# Substitutions in a minibinder against a GrpB family protein

The target was a GrpB family protein from Bacillota.

Target sequence: MHTKHIEIENYDPKWLFNFNKIKNILVAKLDGFVLDIEHVGSTAVVGLCAKPILDIDVVIKDYSNFDLIKRKLSKLGYTCEGDLGIPDRFAFCYDESKSKLFRHHLYVCPVFF

Starting binder sequence: MTLLEIYKEAELIGERQKEYYKEKDTPIDYEPIKDEIKDLVESNGFDEKDARQAWNVALSVMQ

Backbone model:
Amino acid sequence: MHTKHIEIENYDPKWLFNFNKIKNILVAKLDGFVLDIEHVGSTAVVGLCAKPILDIDVVIKDYSNFDLIKRKLSKLGYTCEGDLGIPDRFAFCYDESKSKLFRHHLYVCPVFF
Amino acid sequence: MTLLEIYKEAELIGERQKEYYKEKDTPIDYEPIKDEIKDLVESNGFDEKDARQAWNVALSVMQ
């Protein structure tokens, strides 16, 4: 297998710029049903080296609207993969070959920690 | 420790844990790692919001 290595990079201010582009799309689809769209993980920390893959949390109050949120996200091309062994964090995938968005992981998680 | 130092430590914890579970050939057991990072953050006088951020840094490395 010819693996594609994704190298650690110095913090890049374009990570925030690209997060905001994705956030605007998510807000337009999800507004009124979620508490926030947060840039998280290593790319969200100024001064921290990271692989150039954004981590994005869709923050919800509770699971009352989760099925609706899944349906809305599916219209943007996201499919729920389940929690993948991490309680209270649901991962969503998308077809990267068809996406014009900066590479990212999308999660739906409750506000409680 | 400063918050930046804590985030760098969370990253290192995530890297070491990812390698440990890869060598064991078992799925990562996230709860003990989360508890370790939470304790690190709170014992240094930072709040639960900061603990959540540090946890997310470790997660971003482990996946």

All structures and binding effects described here were computed rather than measured.

## Binder helices 2 and 3

The first candidate carried Arg52Lys in binder helix 3. Arg52 hydrogen-bonded to the backbone of target Pro110, Val111 and Phe112 and lay against Phe113. When the substitution was modeled, the stability of the complex was essentially unaffected, and the starting design remained the reference (the best design so far, on which each candidate was built). Lys52 kept the Phe113 contact and formed a salt bridge with target Glu38, which may have offset the lost hydrogen bonds.

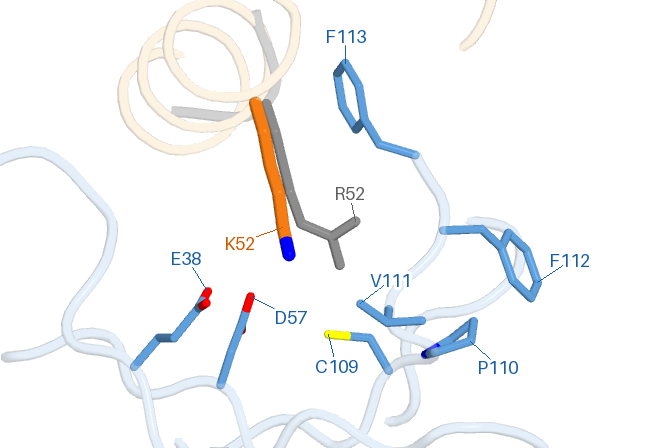
Arg52Lys near target Glu38 and Pro110 to Phe113, with the old side chain in gray, the new one in orange and target residues in blue. Only one of the repeated predictions is pictured each time, with dashes for its possible hydrogen bonds; some don't hold up in repeat predictions, and the text doesn't count them.

Leu59Arg replaced a helix 3 leucine that only grazed target Ile86 and Arg89. The predicted result was a loss of binding. Arg59 met both residues and formed a salt bridge with target Asp57, but repulsion from Arg89 and the loss of some of binder Arg52's hydrogen bonds probably outweighed this.

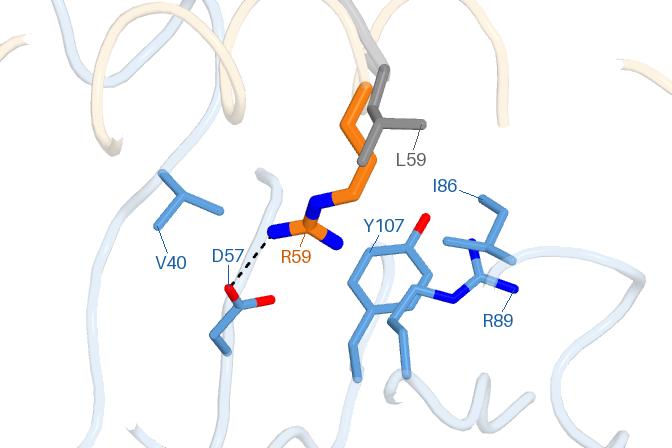
Leu59Arg with target Asp57, Ile86 and Arg89.

Arg52Ser shortened the side chain that held the target's Pro110 to Phe113 segment. Predicted binding was down against the reference. Ser52 made no lasting contact, and binder Lys38, Glu48 and Trp55 also lost touch with target Phe113. Unlike lysine, serine was presumably too short to reach that ring or another partner.

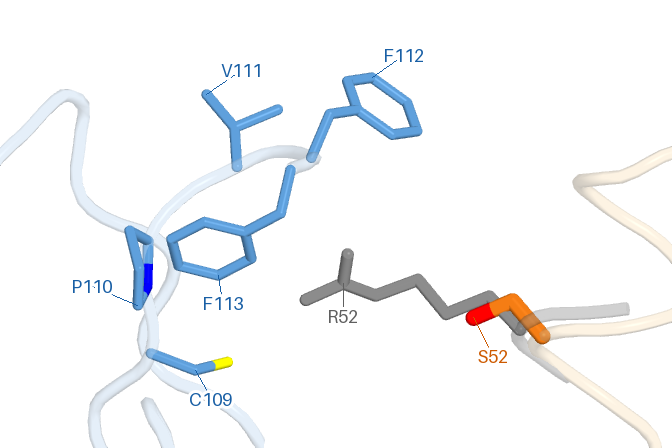
Arg52Ser with target Cys109 to Phe113.

Glu31Leu altered a helix 2 residue with no persistent target contact. The candidate was predicted to bind about as well as the reference and was not retained. Leu31 likewise failed to engage the target, which probably explained the indifference.

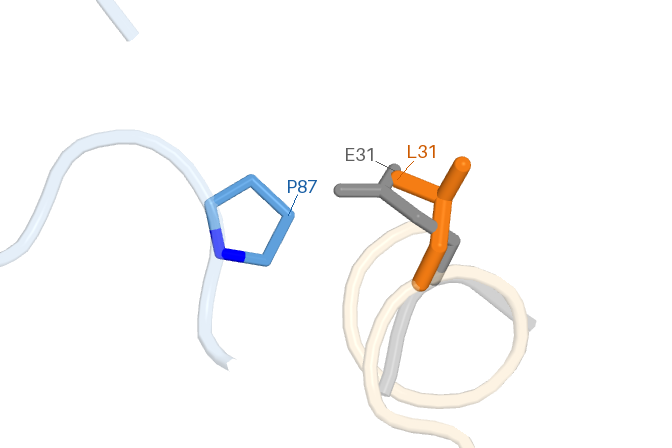
Glu31Leu with target Pro87.

Val57His replaced a helix 3 valine that rested on target Leu48. The change severely hurt predicted binding. The binder could no longer be placed reliably on the target, suggesting that a larger, more polar ring did not suit this nonpolar contact.

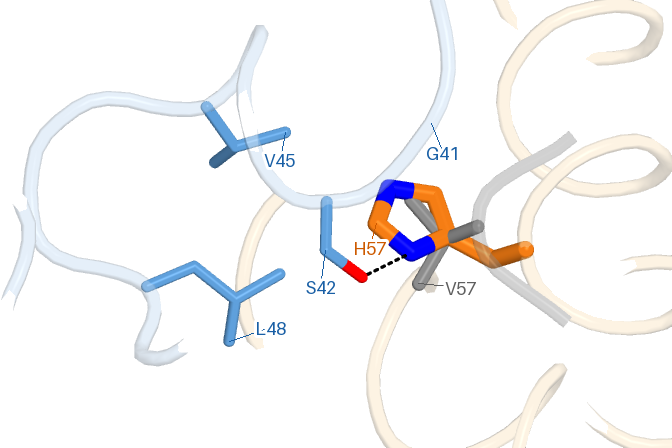
Val57His with target Gly41, Ser42, Val45 and Leu48.

Leu59Gln put a neutral amide where leucine had brushed target Ile86 and Arg89. When it was modeled, the complex was destabilized. The binding geometry was too uncertain to assign contacts. Since arginine also fared worse here, the position seemed to prefer a hydrophobic side chain.

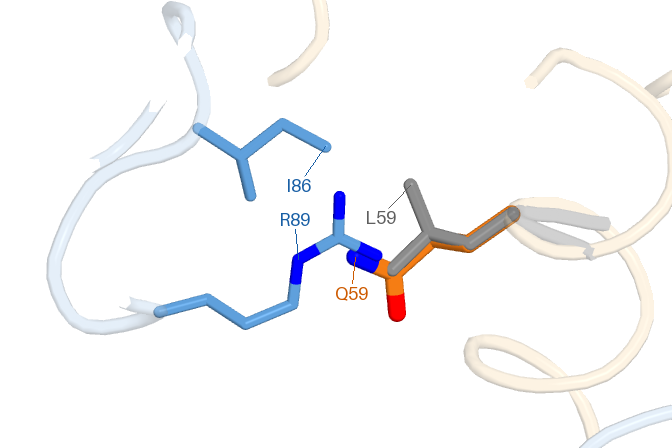
Leu59Gln with target Ile86 and Arg89.

Glu31Lys reversed the charge of the helix 2 glutamate that lacked a steady target partner. The computed binding call was no change, and the reference stood. Lys31 found no partner either, so charge appeared to matter little here.

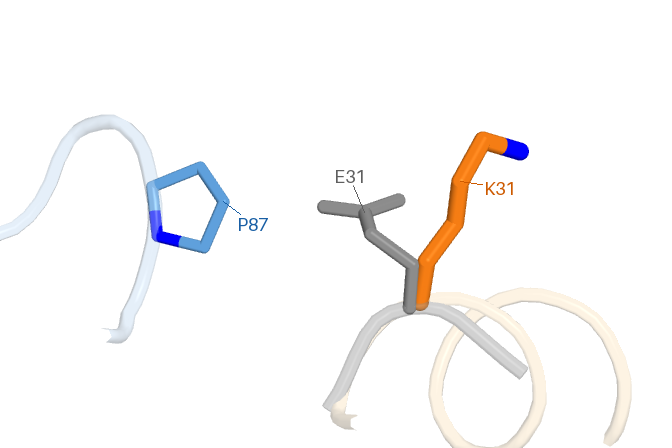
Glu31Lys with target Pro87.

Ser60Arg enlarged a helix 3 serine that sat against target Gly41 and hydrogen-bonded to both the backbone and side chain of Ser42. Predicted binding fell relative to the reference. Arg60 exchanged these contacts for packing and a salt bridge with target Asp55, while binder Glu11 came away from target Leu48. The new ion pair apparently could not replace the close fit of a small hydroxyl group.

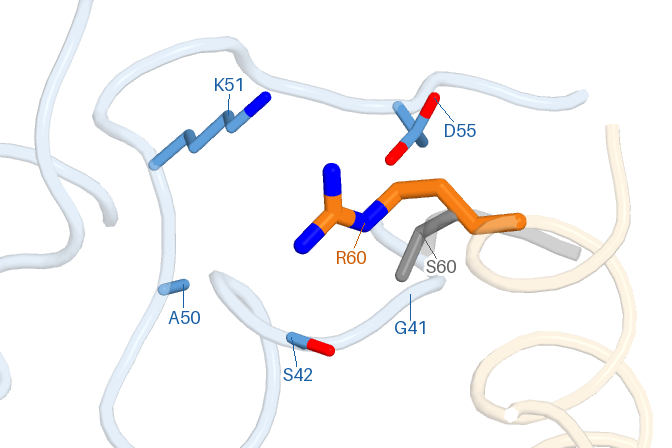
Ser60Arg with target Gly41, Ser42 and Asp55.

Trp55Phe reduced the size of a helix 3 aromatic residue that leaned on target Phe113. The candidate was predicted to be a better binder and became the reference. Phe55 preserved that contact, and binder Leu59 now packed against target Ile86. The smaller ring may have let the helix settle more favorably, although the same Leu59 contact had appeared with Glu31Leu without benefit.

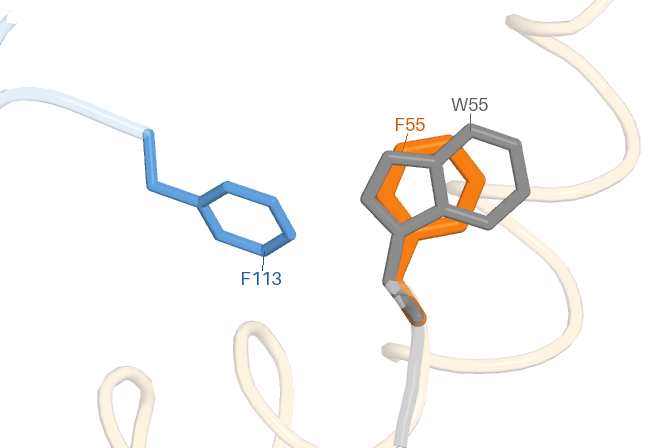
Trp55Phe with target Phe113.

## Binder helix 1 and the target's Leu48 loop

Leu4Gln, made on the Phe55 reference, replaced a helix 1 leucine in contact with target Leu48. The change hurt predicted binding. Gln4 only skimmed target Val45 to Leu48, so the likely cost was the loss of hydrophobic packing between the leucines.

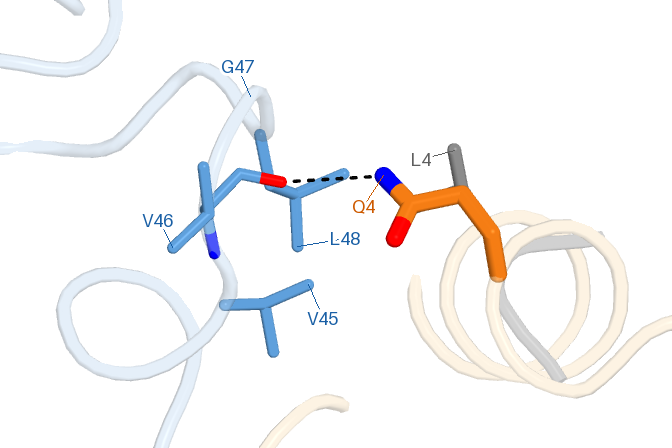
Leu4Gln with target Val45, Val46, Gly47 and Leu48.

Lys8Val changed the residue one helical turn along, which also lay against target Leu48. In the model, the complex was strongly destabilized. Val8 scarcely reached Leu48, and binder Lys38 lost its contact with target Phe113. These differences seemed small for so large an effect, and the poor helix-forming tendency of β-branched valine may have contributed.

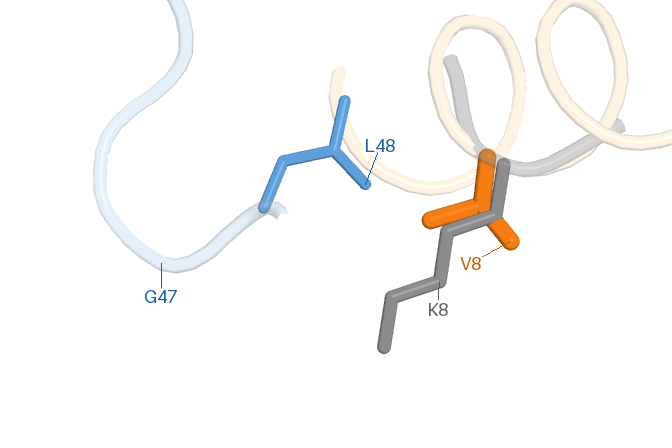
Lys8Val with target Gly47 and Leu48.

## Near target Pro87 and Phe113

Glu31Asp shortened the helix 2 glutamate, which in this reference made glancing contact with target Pro87. The prediction was no appreciable change in binding, and Glu31 was kept. Asp31 touched Pro87 just as lightly, consistent with the tolerance of leucine and lysine here.

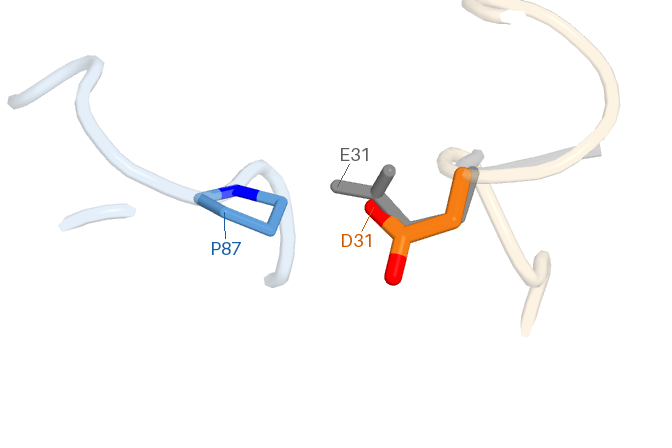
Glu31Asp with target Pro87.

Glu48Asp shortened a helix 3 residue that lay against target Phe113. Predicted binding was about level with the reference, which was retained. Asp48 made no stable contact, and binder Lys34 and Lys38 also left Phe113. Binder Arg52 lost its hydrogen bond to target Phe112 but gained a salt bridge with target Asp57. Either these changes cancelled or the lost contacts were worth little.

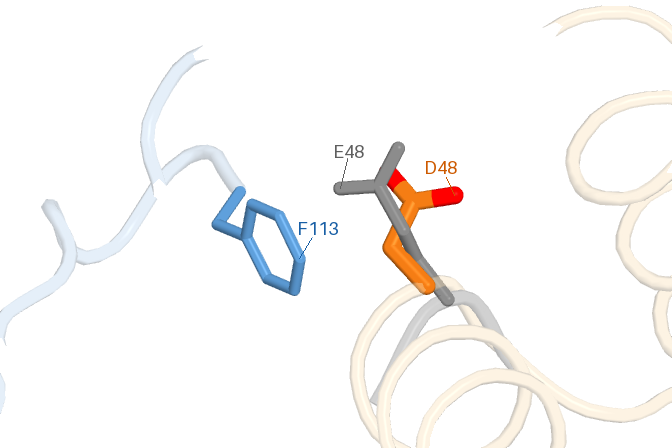
Glu48Asp with target Phe113.

## The target segment from Gly41 to Cys49

Glu11Gln removed the charge from a helix 1 residue that rested on target Leu48. This candidate was predicted to bind better than the reference and replaced it, carrying Phe55 forward. Gln11 stayed on Leu48 and added hydrogen bonds to target Ser42 and the backbone of Cys49. Binder Tyr7 also gained packing with target Leu48, and binder Gln63 with target His105. An amide can donate hydrogen bonds as well as accept them, which probably suited this segment better than a carboxylate.

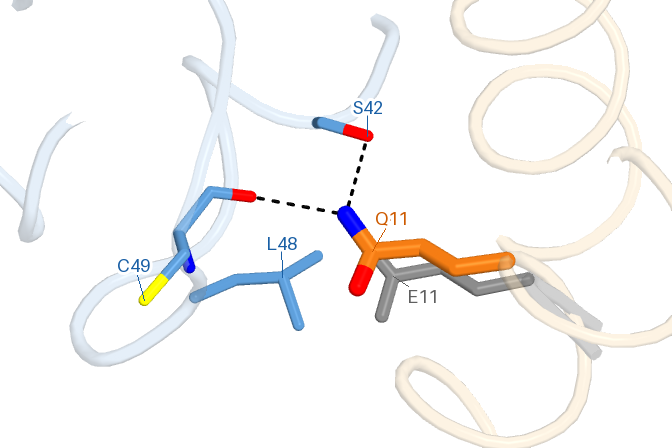
Glu11Gln with target Ser42, Leu48 and Cys49.

Val57Ser put a small polar residue in place of the helix 3 valine, which now contacted both Gly41 and Leu48 of the target. The change greatly weakened predicted binding. No dependable model of the complex emerged. Together with the histidine result, this suggested a need for a compact, nonpolar side chain.

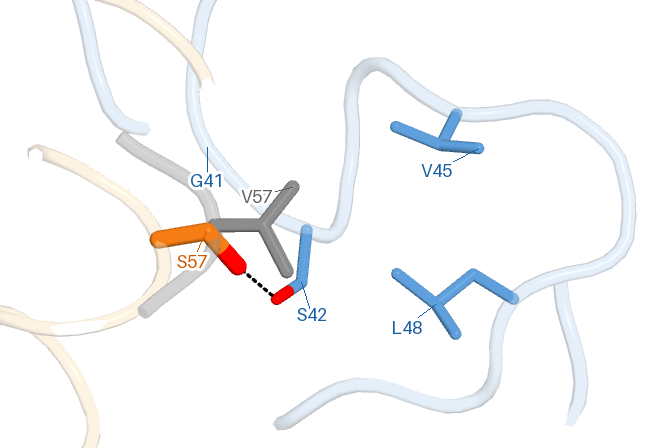
Val57Ser with target Gly41, Ser42, Val45 and Leu48.

Lys8Glu reversed the charge of the helix 1 lysine, by now only marginally in contact with target Leu48. When it was modeled, the complex was stabilized, and the candidate became the reference. Glu8 touched Leu48 just as faintly, so its own contacts did not explain the gain, but binder Leu4 now packed against that residue. Glutamate suits a helix better than valine does, and its charge may have helped position helix 1 more favorably than lysine's.

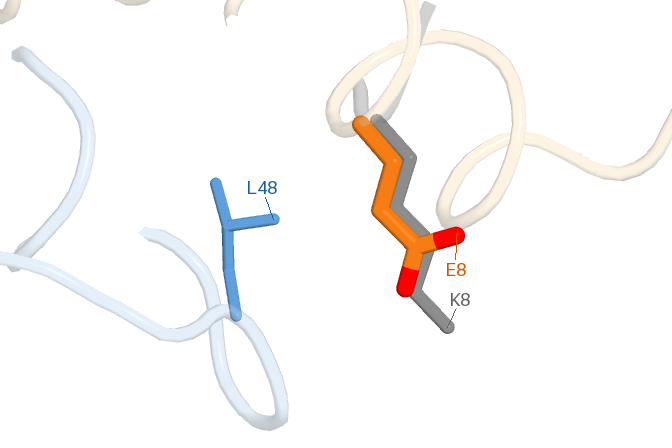
Lys8Glu with target Leu48.

## The interface as a whole

The best design combined Trp55Phe, Glu11Gln and Lys8Glu. It was predicted to bind far better than the starting design, and its interface was modeled with confidence.

Final binder sequence: MTLLEIYEEAQLIGERQKEYYKEKDTPIDYEPIKDEIKDLVESNGFDEKDARQAFNVALSVMQ

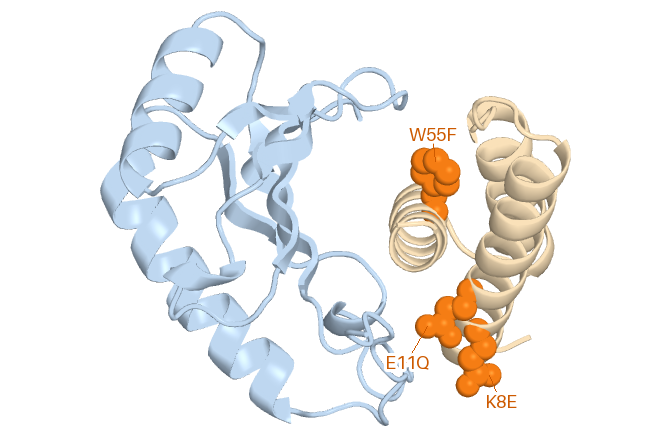
The final complex, with the target in pale blue, the binder in pale orange and the side chains that differ from the start as orange spheres.

The predictions favored a binder fitted closely to target Val40 through Cys49. Target Leu48 was best served by hydrophobic neighbors: binder Leu4, Tyr7 (which also met target Val45) and especially the compact Val57. Neutral hydrogen-bonding groups were preferred beside target Ser42, namely an amide at binder position 11 and a small hydroxyl at position 60. Further support came from binder Asn56 against target Val40, binder Tyr30 and a nonpolar Leu59 against target Ile86, and binder Gln63 against target His105 and Tyr107.

Elsewhere on the binder, the predictions favored glutamate at position 8, phenylalanine over tryptophan at 55, and a long basic side chain over serine at 52, although none was among the main contacts of the final model. Position 31 tolerated every residue tried, and position 48 accepted aspartate. The predictions argued against polar replacements at 4, 57 and 59, valine at 8, and arginine at 59 or 60, even where it created a salt bridge.